# Nanobody mutants against a Sphingomonadaceae chemotaxis protein

Target, a chemotaxis protein from Sphingomonadaceae (possibly one domain of it): MSELDPLAAPLQAALAAELRDIRGLLERLELVLVGDAHFAANYLHELQAFDLVAQHVDEIARVLDRLSSRMTAHAAIEPVRLGAVQDGLRRALAQAG

Starting nanobody, numbered sequentially along the chain: EVQLVESGGGVVQPGGSLRLSCAASGSISTYSVVAWYRQAPGKQRELVALIMRRGASNSADSVKGRFTISRVNAKDTVYLQMNSLRPEDTALYYCYMSRVYDFPEDEYWGQGTLVTVSS

This is the structural model for those sequences.
């Protein structure tokens, strides 16, 4: 992102809001899946995987919020709690230079 | 290396109530699925109730409306409130917790607490 683009921060905030909407849809779907007795009894590992997907979405939204608040890229990814997500973001920053 | 210790089992009359507790030796906030299972003599272990990290929960049809699972992450404890108990609820009840993908995949079982429903 250009550091001089006055629209970058509002766009990043809007993207974070869109991701939180997606996270909300994932949470509603989780309720439906858990509420289905057959699914809950037979697809426990899929529920575990579904929860991890939701966590990824939430972490990315939080990074975008930090960027929209003018944190540097490195500072924005430091609070990321999911190690796999943080490592991937660190690698991307290292490659960009 | 999380240890799960169940308590609260005992002998109770039909129609009675019990609350089972499962105390974890470590943080439960990272576990995606927390559940109670039971095994009656001569039967396969069956899911009784589960609760997801963000609170979505369900119970098996055989106990629906009578049993409620809850988790209190601040206490690293899971509960099963059992109401309107019936003789067919007699079983050894196990606490279960699992997670995948962000940590080494972990699955933990407690040793069980016995619930006997008889007059």
């Amino acid at each position: 992102m250009s550091e001089l683009d006055p629209l970058a921060a509002p766009l990043q905030a809007a993207l974070a809001a869109e991701l939180r909407d997606i996270r909300g849809l994932l949470e509603r779907l989780e309720l439906v899946l858990v509420g289905d007795a057959h699914f809950a009894a037979n697809y426990l590992h899929e529920l575990q995987a579904f929860d991890l997907v939701a966590q990824h979405v939430d972490e990315i939204a939080r990074v975008l919020d930090r960027l929209s608040s003018r944190m540097t890229a490195h500072a924005a990814i430091e609070p990321v709690r999911l190690g796999a997500v943080q490592d991937g973001l660190r690698r991307a920053l290292a490659q960009a230079g | 290396e999380v240890q799960l210790v169940e308590s609260g089992g005992g002998v109770v009359q039909p129609g009675g109530s019990l609350r089972l507790s499962c105390a974890a030796s470590g943080s439960i906030s990272t576990y995606s699925v927390v559940a109670w299972y039971r095994q009656a003599p001569g039967k396969q272990r069956e899911l009784v109730a589960l609760i997801m990290r963000r609170g979505a929960s369900n119970s098996a049809d055989s106990v629906k409306g009578r049993f409620t699972i809850s988790r209190v992450n601040a206490k690293d404890t899971v509960y099963l409130q059992m109401n309107s108990l019936r003789p067919e609820d007699t079983a050894l009840y196990y606490c279960y917790m699992s997670r995948v993908y962000d940590f080494p995949e972990d699955e933990y079982w407690g040793q069980g607490t016995l619930v006997t429903v008889s007059s």

All structures and binding effects described here were computed, not measured.

## S32H/V33Q/M52K/V100Y

Predicted affinity fell sharply with S32H/V33Q/M52K/V100Y. In the starting nanobody, S32 in CDR1 hydrogen-bonded to target D51, while V33 (CDR1), M52 (CDR2) and V100 (CDR3) lay against target residues including L44, L47 and Q48, respectively. The mutant could not be placed reliably, so no single swap could be blamed. The starting design remained the current lead.

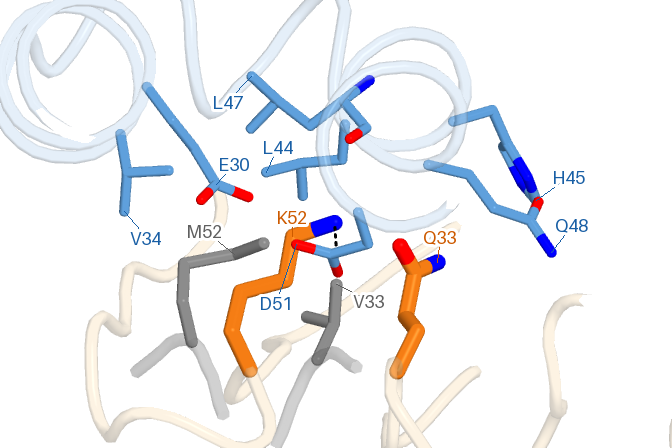
M52K and V33Q near target E30, V34, L44 and L47, with old side chains gray, new ones orange and target residues blue. Dashes in these pictures mark polar contacts in a single prediction; the text goes by what most predictions agree on, which may be fewer bonds.

## S98G/V100I/E105S

The CDR3 mutant S98G/V100I/E105S ranked higher and became the current lead. Glycine gave up the S98 hydrogen bond to target Q48, but binder Y96 formed one instead. The longer I100 kept its contact with target Q48 and reached A49, while S105 made no lasting contact. Extra nonpolar packing, with Q48 still bonded, may explain the gain.

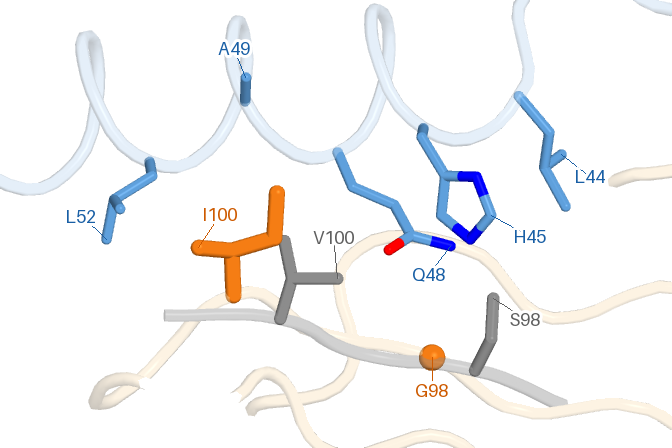
V100I and S98G beside target Q48 and A49.

## S57L/Y96R

S57L/Y96R left predicted affinity essentially unchanged and was not kept. In CDR3, arginine reproduced the tyrosine's packing against target L44 and its hydrogen bond to Q48, plausibly because it too combines a long body with a polar tip. CDR2 position 57 only grazed target V34 before and after.

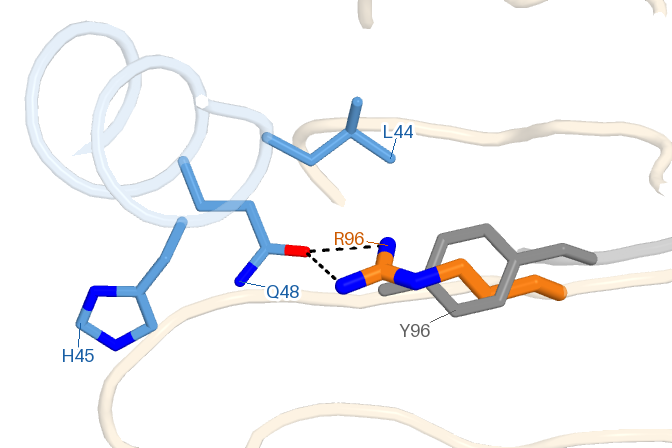
Y96R beside target L44, H45 and Q48.

## M52Y/S57F/R99S/D102W

M52Y/S57F/R99S/D102W was computed to be strongly unfavorable and was dropped. No dependable binding geometry emerged. Of these CDR2 and CDR3 residues, only M52 had been well engaged, against target E30, V34 and L47. A rigid ring may fit poorly where flexible methionine sat, though that swap was not isolated.

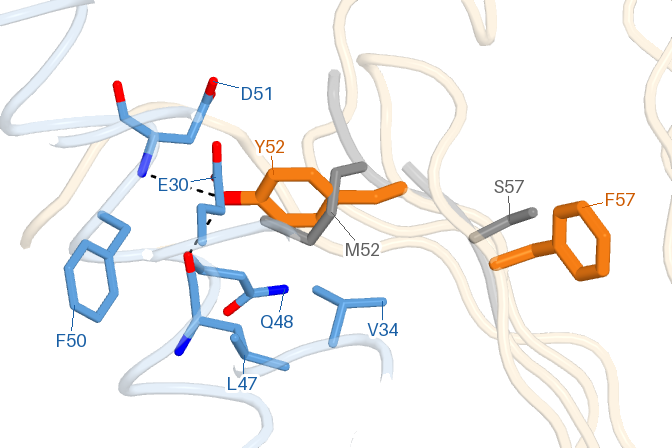
M52Y and S57F with target E30, V34 and L47.

## R53L/I100L

The modelled interface deteriorated with R53L/I100L, so the current lead stood. R53 in CDR2 had formed a salt bridge with target D51, which leucine scarcely reached. In CDR3, L100 added target L52 to its contacts with Q48 and A49, apparently too little to offset the lost charge pair.

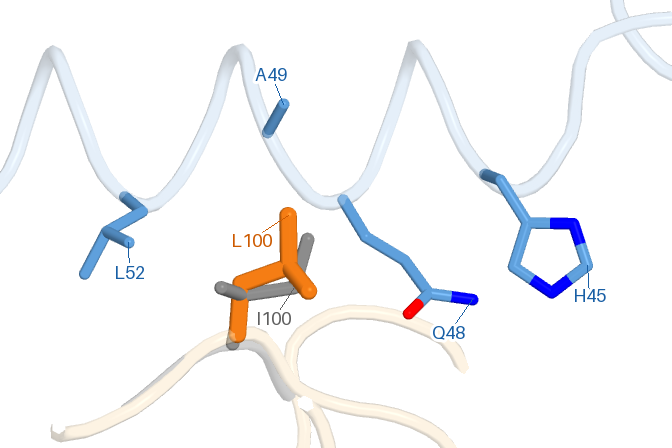
I100L against target Q48, A49 and L52.

## R53I/D102G

R53I/D102G ranked lower than the current lead. Isoleucine still touched target D51 but lost the salt bridge and the contact with Q55. CDR3 position 102 had no stable partner in either form, making the missing positive charge the likelier cause.

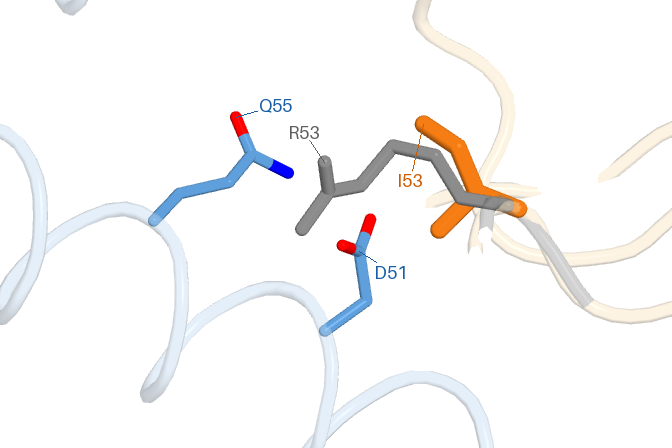
R53I facing target D51 and Q55.

## M52F/N58V/R99V

With M52F/N58V/R99V, predicted affinity fell steeply, and the mutant was discarded. Its placement was too uncertain to read contacts from. In the current lead, N58 of CDR2 hydrogen-bonded to the backbone of target V34 and G35, which a valine side chain cannot do. The ring at binder position 52 may also have hurt, whereas R99 in CDR3 had only brushed target Q48.

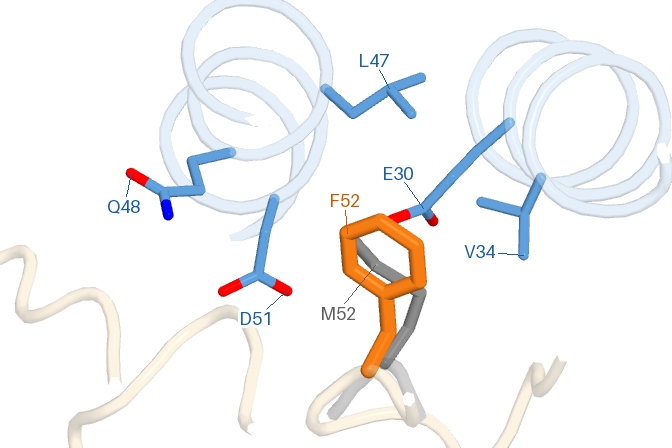
M52F among target E30, V34 and L47.

## T30N/S32L

The CDR1 pair T30N/S32L was expected to hurt and was not kept. L32 still lay against target Q48 but lost serine's hydrogen bond and packing with D51, and binder R53 also stopped packing against that aspartate. N30 lost only a faint contact with target Q55. The area around D51 seemed to suit a small polar side chain.

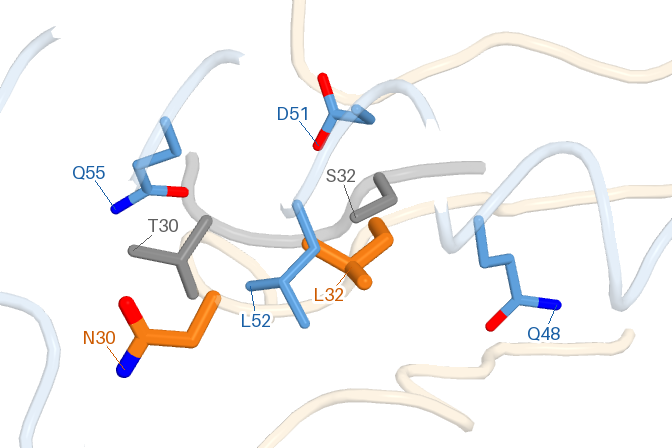
S32L and T30N near target Q48, D51 and Q55.

## V33A/S105Y

The modelled interface improved with V33A/S105Y, which became the current lead. Where S105 in CDR3 had lacked a partner, tyrosine lay against target H45 and Q48 and hydrogen-bonded to the H45 backbone. In CDR1, the smaller A33 retained contact with target L44 and Q48. The tyrosine looked the likelier contributor, though alanine may have let the surfaces settle closer.

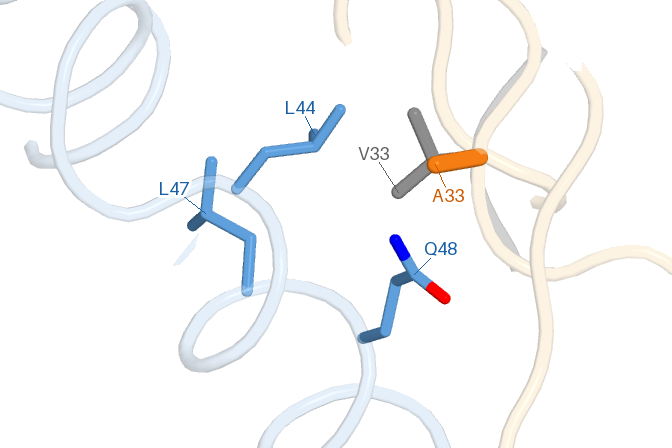
V33A beside target L44, L47 and Q48.

## Y96V/Y105W

Y96V/Y105W, both in CDR3, ranked far below the current lead. Tryptophan spread across target H45, Q48, A49 and L52 and hydrogen-bonded to Q48. The short V96, however, lost both the packing against target L44 and the bond to Q48, and binder A33 also left L44. Broader coverage at position 105 apparently could not make up for these losses.

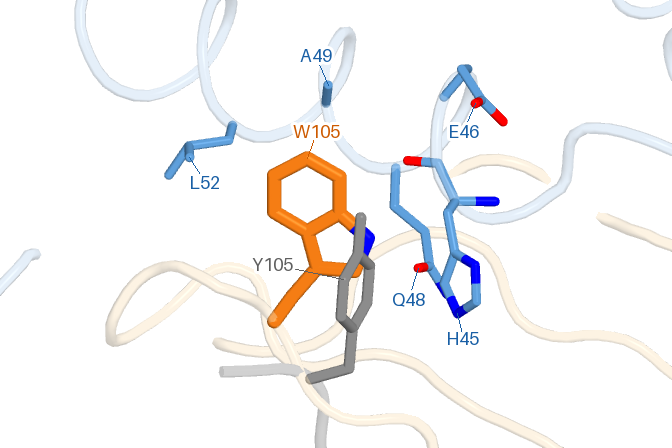
Y105W with target H45, Q48, A49 and L52.

## R53K/R54S/F103Y/D106T

Predicted affinity rose with R53K/R54S/F103Y/D106T, and all four swaps were carried forward. In CDR2, K53 preserved the salt bridge to target D51, while S54 traded arginine's salt bridges with target E27, E30 and D51 for a hydrogen bond to E30. In CDR3, Y103 gained contact with target L52, the I100 backbone bonded to target Q55, and T106 stayed unengaged. The charge at binder position 54 thus appeared dispensable in this combination.

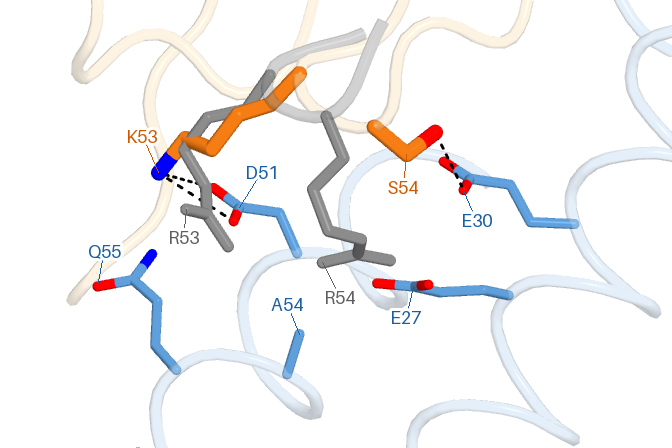
R54S and R53K facing target E27, E30 and D51.

## Y31M/P104V

Y31M/P104V was computed to be favorable and became the current lead. Neither position, in CDR1 and CDR3 respectively, held a steady contact before or after. Nearby, however, binder Y101 and D102 gained hydrogen bonds to the backbone of target R81 and G83, and Y103 reached target H56, although Y105 lost its bond to target H45. Removing proline's constraint may have let CDR3 reshape toward this target loop.

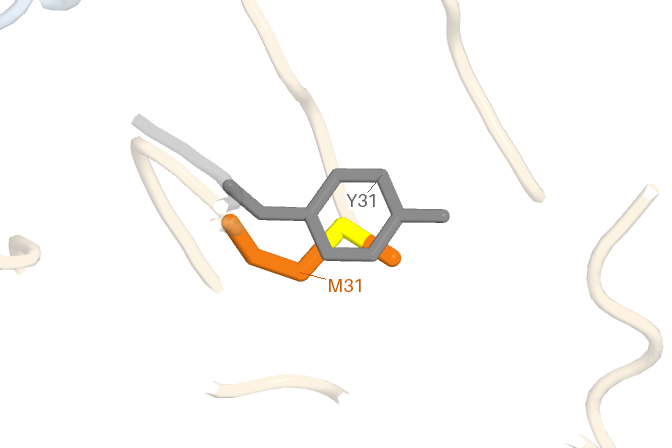
Y31M, with no target residue near enough to be drawn.

## G98S/Y105E

The CDR3 mutant G98S/Y105E ranked lower and was set aside. S98 hydrogen-bonded to target Q48, and E105 to H45 and Q48. Yet the aromatic packing against H45 disappeared, and binder A33 and M52 lost contact with target Q48. The added hydrogen bonds were seemingly worth less than that packing, perhaps because polar groups must shed water to form them.

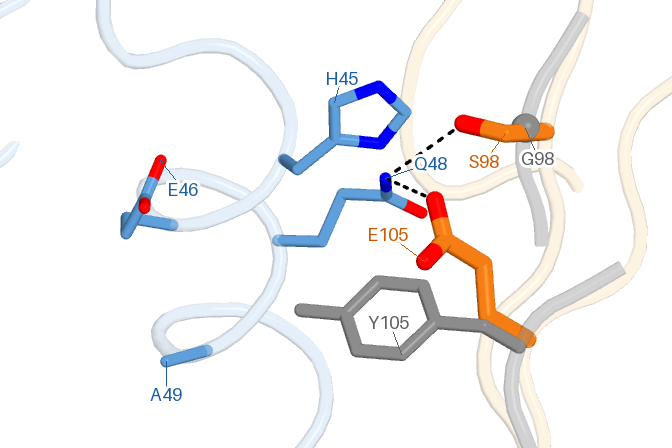
Y105E and G98S near target H45 and Q48.

## N58T/Y96K/Y103F

N58T/Y96K/Y103F lowered predicted affinity, leaving the current lead in place. T58 in CDR2 bonded to the backbone of target V34 but no longer G35. In CDR3, K96 hardly reached target L44 and lost the Q48 bond, unlike arginine earlier. F103 kept its packing against target L52 and H56 but lacked the hydroxyl to bond to H56. Any of these losses could have contributed.

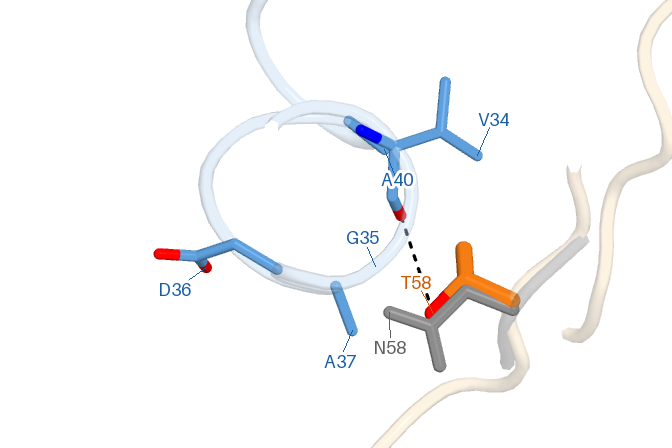
N58T beside target V34, G35 and D36.

## S32T/Y101F/D102Y/Y105F

The modelled interface deteriorated severely with S32T/Y101F/D102Y/Y105F, and none was retained. T32 in CDR1 hydrogen-bonded to target Q48 instead of D51. In CDR3, F101 and Y102 lay against target L82 but lost the bonds to the backbone of R81, G83 and A84, while F105 packed as tyrosine had. Since packing largely survived, the lost polar contacts were the probable cause.

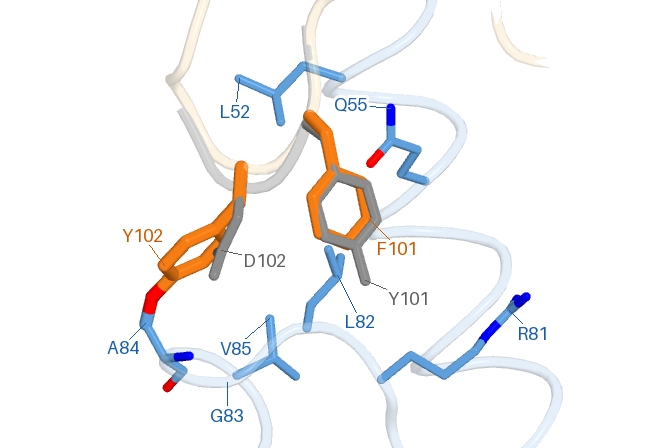
D102Y and Y101F along target R81, L82, G83 and A84.

## L50F/Y103W

L50F/Y103W ranked about level with the current lead and was not adopted. W103 in CDR3 preserved the packing against target L52 and H56 and the hydrogen bond to H56. F50 in CDR2 extended from target A40 to V34 and L44, but binder M52, A56 and N58 each lost some packing, possibly cancelling the gain.

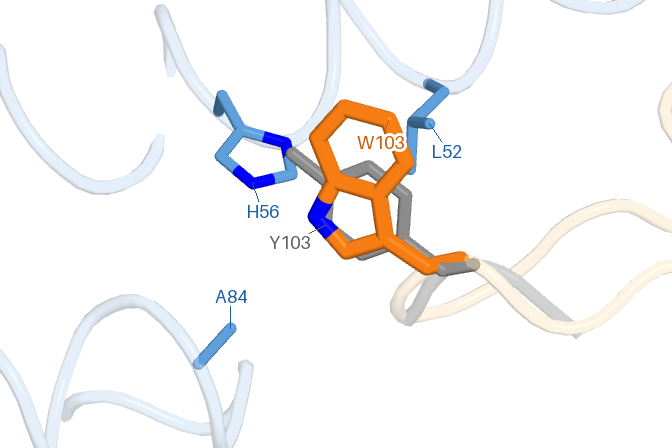
Y103W with target L52, H56 and A84.

## A35L/Y96S/Y101K/Y103W

A35L/Y96S/Y101K/Y103W was expected to hurt and was dropped. L35 in CDR1 made firmer contact with target L44. In CDR3, however, S96 let go of target L44 and Q48, K101 left R81 and L82, and W103 touched only L52. Since W103 had been tolerated in the previous mutant, suspicion fell mainly on the loss of binder Y96 and Y101.

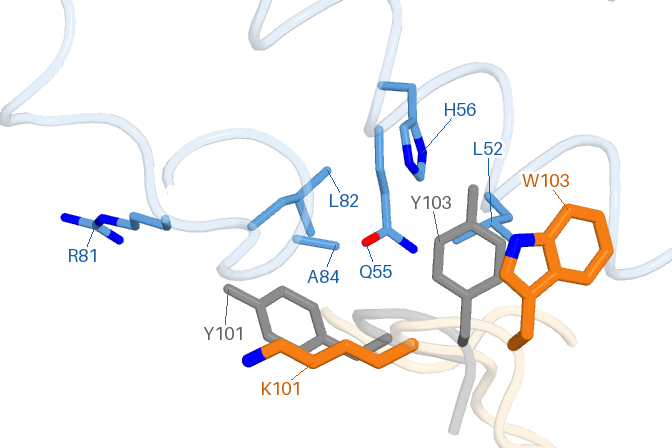
Y103W and Y101K near target L52, H56, R81 and L82.

## S32L/A33Y

Predicted affinity fell far below that of the current lead with S32L/A33Y. No trustworthy complex was obtained. Both small CDR1 residues had sat against target Q48, with S32 also bonded to target D51, so the larger pair probably crowded a close approach to the helix.

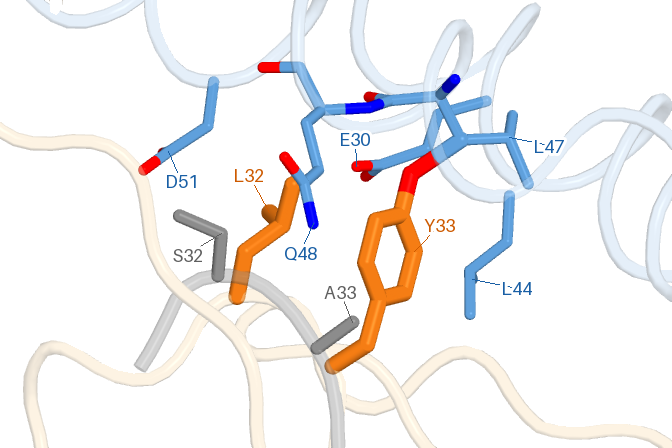
A33Y and S32L among target L44, L47, Q48 and D51.

## Final design

The best design was the lead reached with Y31M/P104V. It differed from the start by Y31M/V33A/R53K/R54S/S98G/V100I/F103Y/P104V/E105Y/D106T, ranked far higher and had a confidently modelled interface.

Final sequence: EVQLVESGGGVVQPGGSLRLSCAASGSISTMSAVAWYRQAPGKQRELVALIMKSGASNSADSVKGRFTISRVNAKDTVYLQMNSLRPEDTALYYCYMGRIYDYVYTEYWGQGTLVTVSS

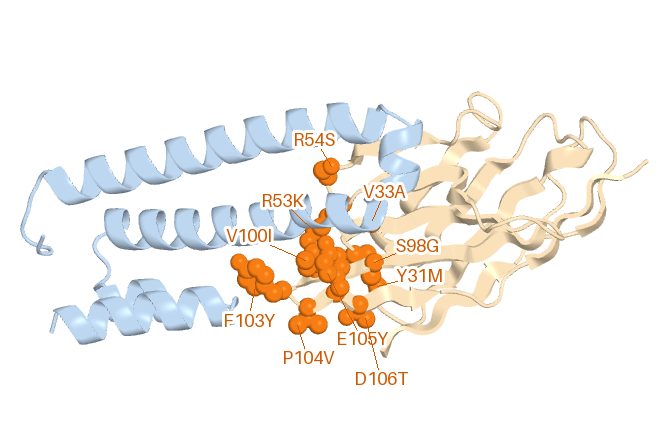
The final complex, with the target pale blue, the binder pale orange and side chains that differ from the start as orange spheres.

## What the predictions favored

Because swaps always came in groups, preferences at single positions are inferences. Around target L44, Q48 and D51, the predictions favored small residues at binder positions 32 and 33, with serine bonding to D51, flexible methionine at 52, and lysine or arginine at 53 for the salt bridge. Binder position 96 did best with tyrosine or arginine, which both packed against target L44 and bonded to Q48.

Farther out, they favored binder N58 bonding to the backbone of target V34 and G35, and binder Y101 and D102 bonding to the target backbone at R81, G83 and A84. A hydrogen-bonding aromatic at binder position 103 suited target L52 and H56, as did I100 against target Q48 and L52, and Y105 against target H45 and Q48.

The predictions disfavored mutants with bulk at binder positions 32 and 33, a ring or charge at 52, an aliphatic residue at 53, or a short residue or lysine at 96. Losing the hydrogen bonds to the target backbone at G35 or R81 also accompanied lower predicted affinity, even when new packing appeared elsewhere.